An arginine on a helix of ribosome-binding factor A, the target, marked a spot where the third helix and the tail of an 84-residue minibinder met. From there the site ran across the target's strands and loops to a helix near its C-terminus. All structures and effects on binding here were computed, and are best read as plausible guesses rather than measurements.

Target sequence: MSRIDHLQTSILRALTNIYRRDVKDDAIGFMTITEVRLTNDYSYLTIYYTILGADNKRAAAGKALERSSRFVRSRLAQTVKMRKVPNLLFKYDESLDHGNLITEGLKKVLTEDE

Starting binder sequence: SEVEEIRRKFIELLRMIVALSQEKLRRKVEKHPHIFRVFIMKLGNFIFYLRENGKMTEELERALEEFARKNPALARELARAVNQ

A model of the two together, with the target as the first chain:
């Protein structure tokens, strides 16, 4: 596993705990970070996320992530050793089609026969 | 409520996983690793929330116990996701 891969694993764990314990913004809802990608020069950290709940909560969750971004960035810098503290970019994880589709997509996988 | 609806959906999914033979489940995890990974991450976050807010139920606890008994590898992944 590369140095960047190890760092991305540590960052994902740290961010998950920051959102669980330190961020008190109900508009974020049941947000799950699925992946983080750090650029090789440490300038940008893309945080991929999804939410549980109705599709109409995506816009509010996105805005809440943006308004808490400075606080989260500061807390991340205190938690993970990095040469440079990246700017945070939030991107909804569309790879699961919709925010609720993990439950419906998994249900299809579990019921499909070979 | 939203919490109750989410809890019900997770109980249903846990029971569906338990109903599969270990061999069938293993093949599905191998074929669809990303879906199972994200399911475990979402469930882990939800369990953490429920415990922090005193909203765990006996029904979910029993579903989790049965899931863990039959699927120890996935249960270990779930435990890590809860305790990140």
């Amino acid at each position: 596993m590369s140095r960047i891969d190890h760092l991305q694993t540590s960052i994902l764990r740290a961010l998950t705990n920051i959102y669980r314990r330190d961020v008190k913004d109900d508009a974020i809802g049941f947000m799950t970070i699925t992946e983080v990608r750090l650029t090789n020069d440490y300038s940008y950290l893309t945080i991929y996320y999804t939410i549980l709940g109705a599709d109409n909560k995506r816009a509010a969750a996105g805005k809440a992530l943006e308004r808490s971004s400075r606080f989260v960035r500061s807390r991340l810098a205190q938690t993970v050793k990095m040469r440079k503290v990246p700017n945070l970019l939030f991107k909804y994880d569309e790879s699961l089609d919709h925010g609720n589709l993990i439950t419906e997509g998994l249900k299809k996988v579990l019921t499909e026969d070979e | 409520s939203e919490v109750e609806e989410i809890r019900r959906k997770f109980i249903e999914l846990l029971r569906m996983i338990v109903a599969l033979s270990q061999e069938k489940l293993r093949r599905k995890v191998e074929k669809h690793p990303h879906i199972f990974r994200v399911f475990i991450m979402k469930l882990g976050n939800f369990i953490f929330y429920l415990r922090e807010n005193g909203k765990m139920t006996e029904e979910l606890e029993r579903a989790l116990e049965e899931f863990a008994r039959k699927n120890p590898a996935l249960a270990r992944e779930l435990a890590r996701a809860v305790n990140q």

The first mutant, Gly44Asp with Asn45Trp, made for a far worse predicted binder than the starting design. Both positions lay in binder helix 3 beside that arginine, Arg20. Asp44 gained a salt bridge to it, but Trp45 traded the asparagine's hydrogen bonds with target Arg20 and Thr32 for packing against Arg20 and Phe30. The backbone of binder Ala81 and Val82 also let go of Arg20, so the damage to this polar network may have outweighed the new charge pair.

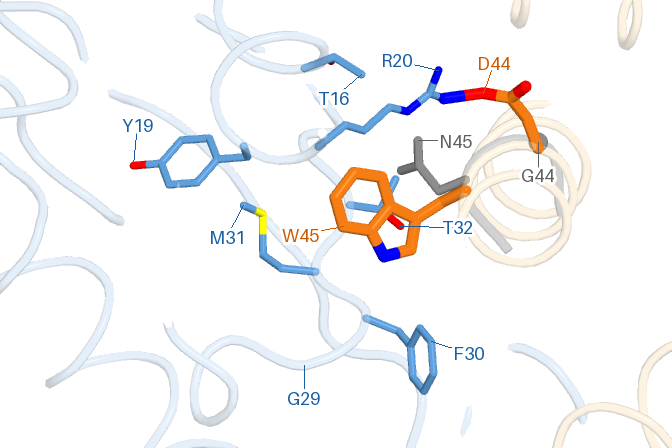
Asn45Trp and Gly44Asp are shown near target Arg20, Phe30 and Thr32, with old side chains gray, new ones orange and target residues blue. Dashes in these pictures mark polar contacts in a single prediction; the text follows the consensus of the predictions, so the two can differ.

Leu13Tyr with Asn45Asp probably improved binding, according to the prediction, and became the best design so far. Asp45 kept the hydrogen bond to target Thr32 and formed a salt bridge with Arg20, adding a complementary charge with little change in size. In helix 1, Tyr13 still lay against target Thr103, Leu106 and Lys107, and added a hydrogen bond to the Thr103 backbone. Either mutation could have supplied the gain.

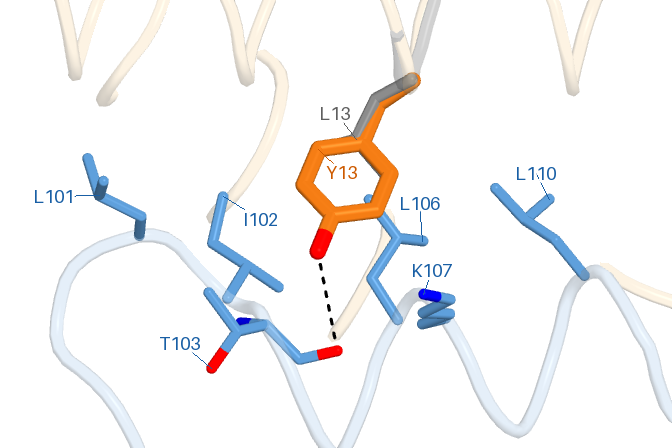
Leu13Tyr is shown with target Thr103, Leu106 and Lys107.

Predicted affinity after Glu2Leu and Lys28Arg was reduced. Leu2 rested on target Phe30 but could not keep the glutamate's salt bridge to Lys57. In helix 2, Arg28 retained hydrogen bonds to the backbone of target Val109 and Glu112 and paired with Glu114, while leaving Leu110. Binder Glu12 also lost its bridge to target Lys107, so weaker charge pairing along helix 1 was a possible cause.

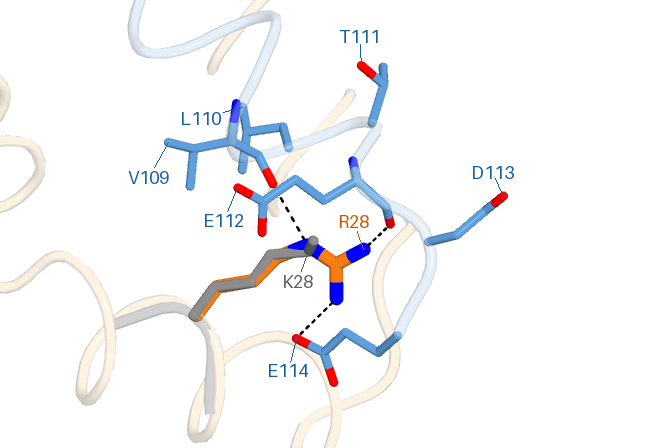
Lys28Arg is shown with target Val109, Leu110, Glu112 and Glu114.

With Phe10Ser and Val82Glu, the binder was expected to hold the target less avidly. Phe10 in helix 1 had covered target Leu52 and Ile102, whereas the small, polar serine only grazed Ile102. Position 82 kept its backbone hydrogen bond to target Arg20, which made lost hydrophobic packing the likelier explanation. Binder Lys9 also came close to the like charge of target Lys107.

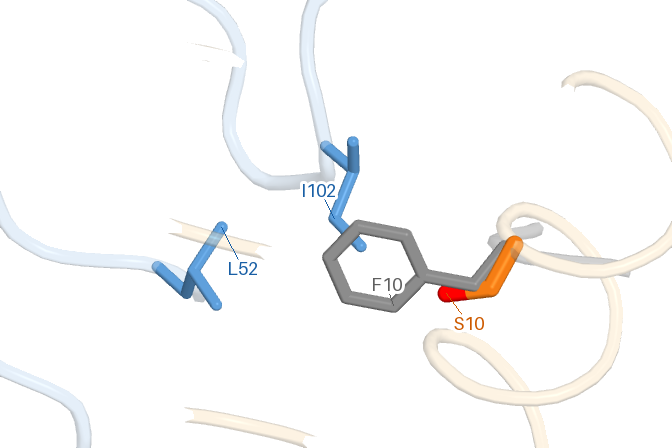
Phe10Ser is shown with target Leu52 and Ile102.

Between the best design so far and the mutant carrying Lys31His and Asp45Arg, the better predicted binder was the former, by a wide margin. Arg45 gave up the bonds to target Arg20 and Thr32 and put a positive charge beside another, which presumably repelled it. His31 in helix 2 also lost the lysine's salt bridge to target Glu112 and found no lasting partner.

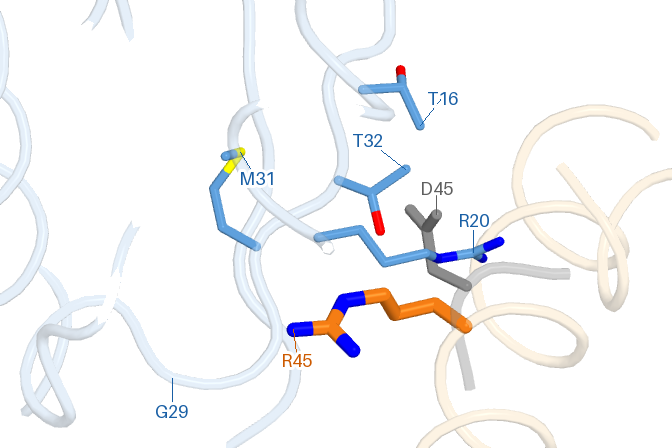
Asp45Arg is shown with target Arg20, Met31 and Thr32.

Glu12Phe with Tyr49Arg was worth a look because it severely impaired modelled binding. Glu12 had paired with target Lys107, and Tyr49 in helix 3 had leaned on target Phe30. The mutant could not be placed reliably on the target, so its contacts were unknown, though removing both a charge pair and aromatic packing was a plausible cause.

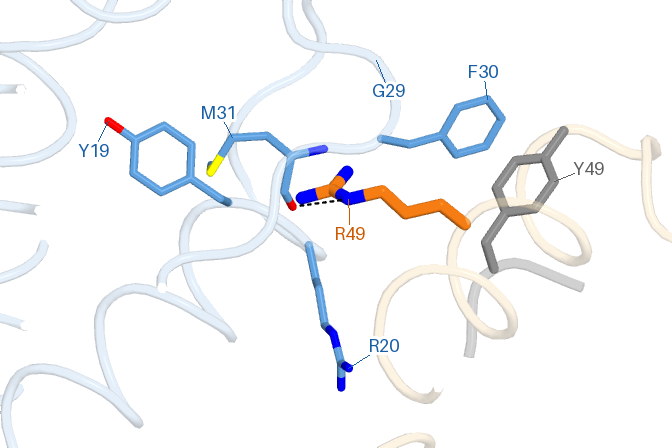
Tyr49Arg is shown with target Tyr19, Arg20 and Phe30.

Arg37Lys with Lys42Arg, both in helix 3, made for an essentially unchanged binder in the prediction, and neither was kept. The shorter Lys37 lost a hydrogen bond to the backbone of target Thr34. Arg42 hydrogen-bonded to target Thr50 and stayed against Thr32, Leu52 and Ile102. These swaps preserved charge, and their effects may have been small or offsetting.

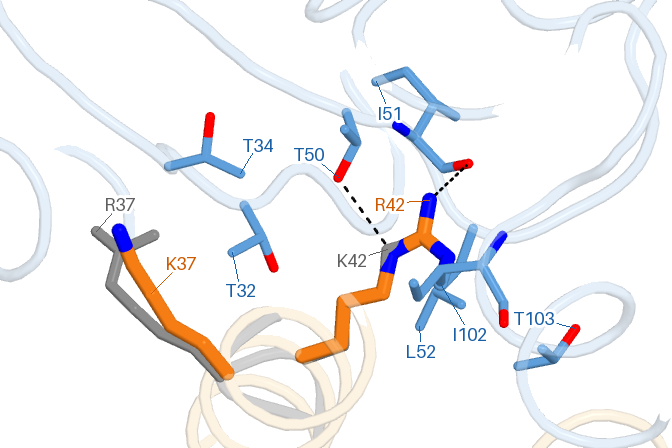
Lys42Arg and Arg37Lys are shown with target Thr32, Thr34, Thr50 and Leu52.

Glu2Ile with Met41Tyr probably impaired binding, as modelled. Ile2 forfeited the salt bridge to target Lys57, as Leu2 had. In helix 3, the flexible Met41 had fitted against target Leu12 and Thr34, while the stiffer tyrosine only brushed Thr32, Ile33 and Thr34. Both positions lost contact, so the cost could not be assigned to either.

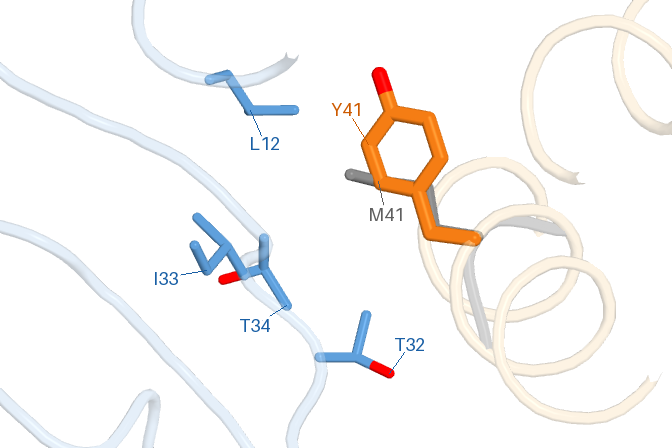
Met41Tyr is shown with target Leu12, Thr32, Ile33 and Thr34.

Computed affinity after Ile17Leu and Asp45Pro was greatly reduced. No dependable bound arrangement emerged. Ile17 in helix 1 had touched target Leu110, and leucine was a mild substitute. Proline seemed the more damaging change, since it removed the carboxylate that engaged target Arg20 and Thr32 and tends to disrupt a helix.

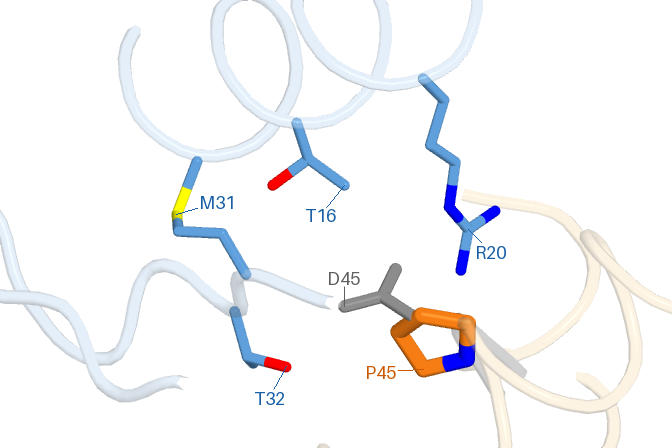
Asp45Pro is shown with target Arg20 and Thr32.

With Lys28His and Phe48Ala, the binder was predicted to bind far less avidly. His28 still touched target Val109, but lacked the lysine's contact with Leu110 and its hydrogen bonds to the Val109 and Glu112 backbone. Ala48 in helix 3 kept contact with target Arg20 but not Arg21. Both replacements were perhaps too short to reach their former partners.

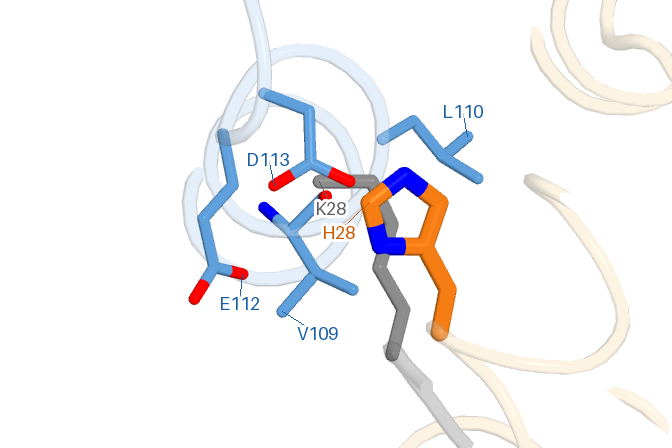
Lys28His is shown with target Val109, Leu110 and Glu112.

Of the mutant with His32Met and Ile35Gln and the best design so far, the latter was much the better computed binder. His32, in a binder loop, had rested on target Val109, and Ile35 in helix 3 on target Leu106. The mutant's placement was too uncertain to read, but a polar glutamine would plausibly suit that hydrophobic face poorly.

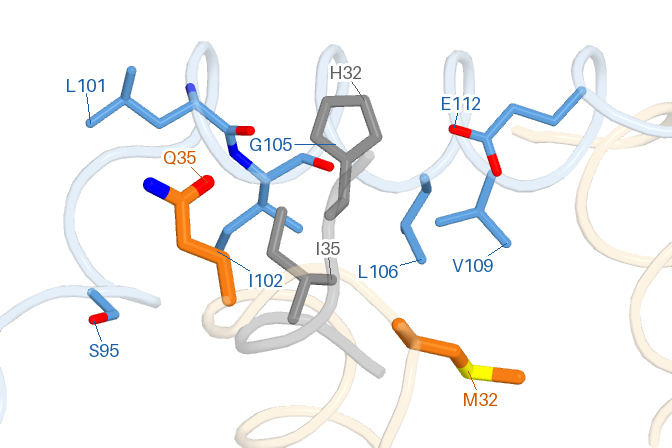
Ile35Gln and His32Met are shown with target Ile102, Leu106 and Val109.

Phe10Trp with Leu20Met was notable for a large drop in predicted binding. Trp10 still covered target Leu52 and Ile102, and Met20, in a loop, made fuller contact with target Leu110. Binder Glu12 lost its salt bridge to target Lys107, but the contacts did not readily explain so large an effect.

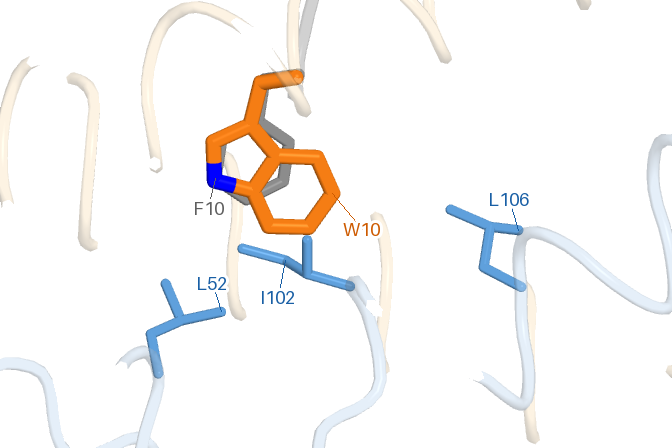
Phe10Trp is shown with target Leu52, Ile102 and Leu106.

Val3Ala with His34Arg made for a better predicted binder, and both were carried forward. In helix 3, His34 had hydrogen-bonded to target Ser95. Arg34 instead formed salt bridges with target Glu35 and Asp93 while staying against Leu96. Ala3 in helix 1 largely withdrew from target Phe30, so the long, positive side chain reaching an acidic patch was the likelier source of the gain, though it was not tried alone.

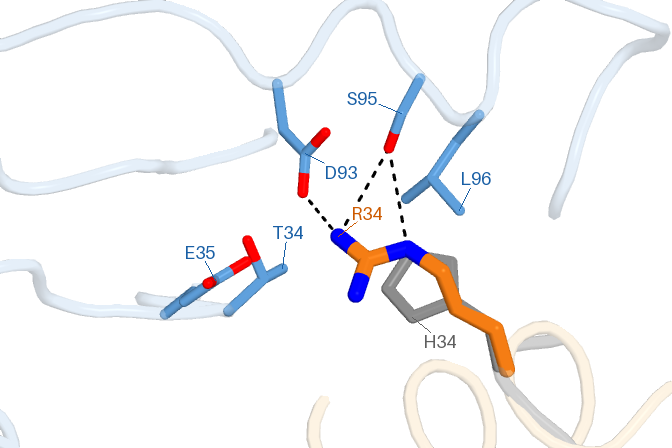
His34Arg is shown with target Glu35, Asp93, Ser95 and Leu96.

Tyr13Leu with Lys42Ala probably improved binding, as computed, and this mutant became the best design so far. Restoring Leu13 removed the hydrogen bond to target Thr103 but preserved the packing, hinting that Asp45 had mattered more in the earlier pair. Ala42 touched only target Thr32, giving up Thr50, Leu52 and Ile102. Elsewhere, binder Ala3, Met16 and Ile35 gained contact with target Phe30, Lys107 and Gly105, respectively. Removing a long, charged side chain from partly hydrophobic surroundings may have let the helices settle.

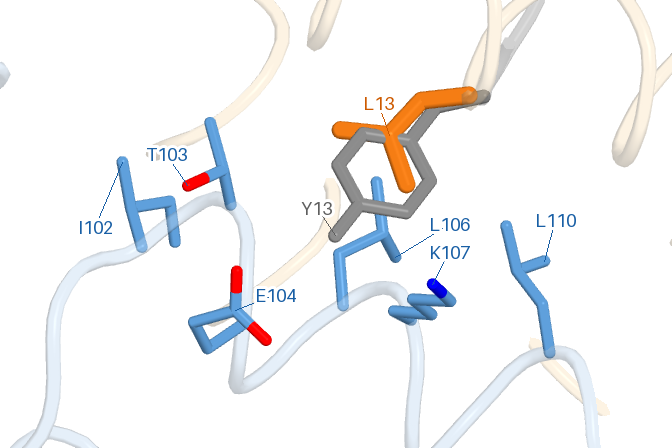
Tyr13Leu is shown with target Thr103, Leu106 and Lys107.

Expected affinity after Leu20Gly and Val82Ile was about the same, and neither was retained. Binder Leu20 had only skimmed target Leu110, so glycine had little to lose. Position 82 in helix 5 bonded to target Arg20 through its backbone, which isoleucine could also provide.

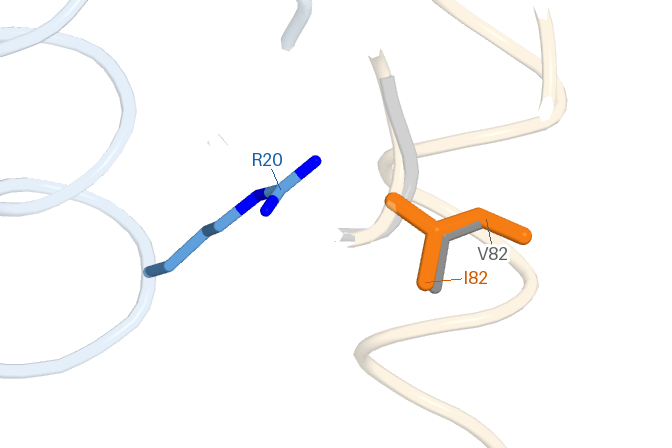
Val82Ile is shown with target Arg20.

With Ile17Val and Ile35Val, the binder was predicted to bind much as before, and the isoleucines stayed. Val17 still met target Leu110. Val35 kept target Leu106 while losing Ile102, Gly105 and Val109, suggesting that hydrophobic contact with Leu106 was this position's main contribution.

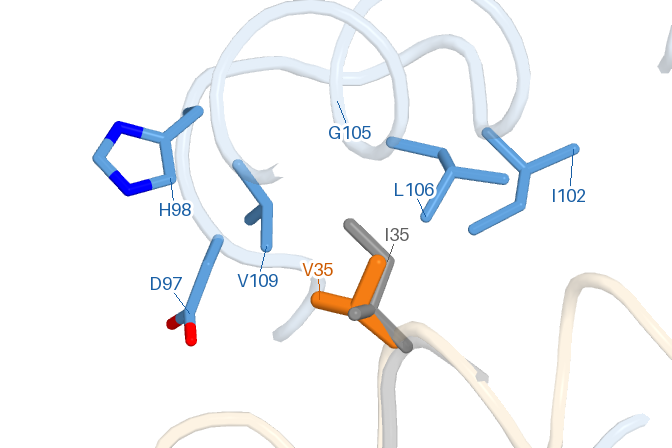
Ile35Val is shown with target Ile102, Gly105, Leu106 and Val109.

The best design overall carried Val3Ala, His34Arg, Lys42Ala and Asn45Asp, with position 13 back at leucine. It was predicted to bind far better than the start, with a confidently modelled interface.

Final binder sequence: SEAEEIRRKFIELLRMIVALSQEKLRRKVEKHPRIFRVFIMALGDFIFYLRENGKMTEELERALEEFARKNPALARELARAVNQ

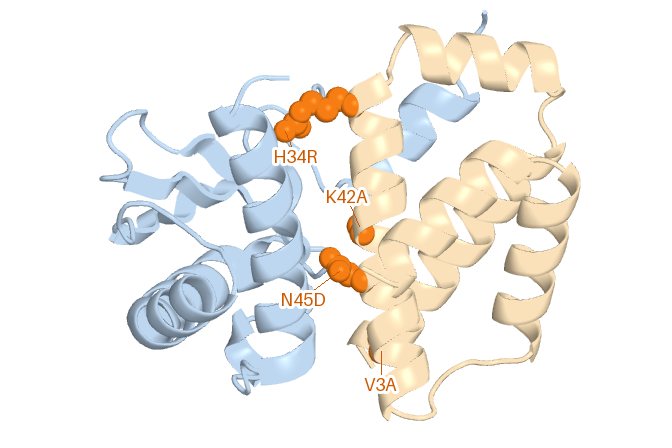
The final complex is shown with the target pale blue, the binder pale orange and the side chains that differ from the start as orange spheres.

Although mutations always came in pairs, the predictions favored matching charges along binder helix 3: aspartate at 45 for target Arg20 and Thr32, and arginine at 34 for target Glu35 and Asp93, with a small alanine at 42 between them. They also favored keeping binder Glu2 and Glu12 opposite target Lys57 and Lys107, and binder Lys28 within reach of the target backbone at Val109 and Glu112.

For packing, the preferred design offered Phe10 to target Leu52, Met41 to target Leu12 and Thr34, and aromatics at 48 and 49 to target Arg20, Arg21 and Phe30. Aliphatic residues at binder 13, 17 and 35 suited target Leu106 and Leu110, while binder 20 and 82 tolerated some change. The predictions argued against bulk, positive charge or proline at 45, serine or tryptophan at 10, a polar residue at 35, and trading the salt bridges of helix 1 for hydrophobic side chains.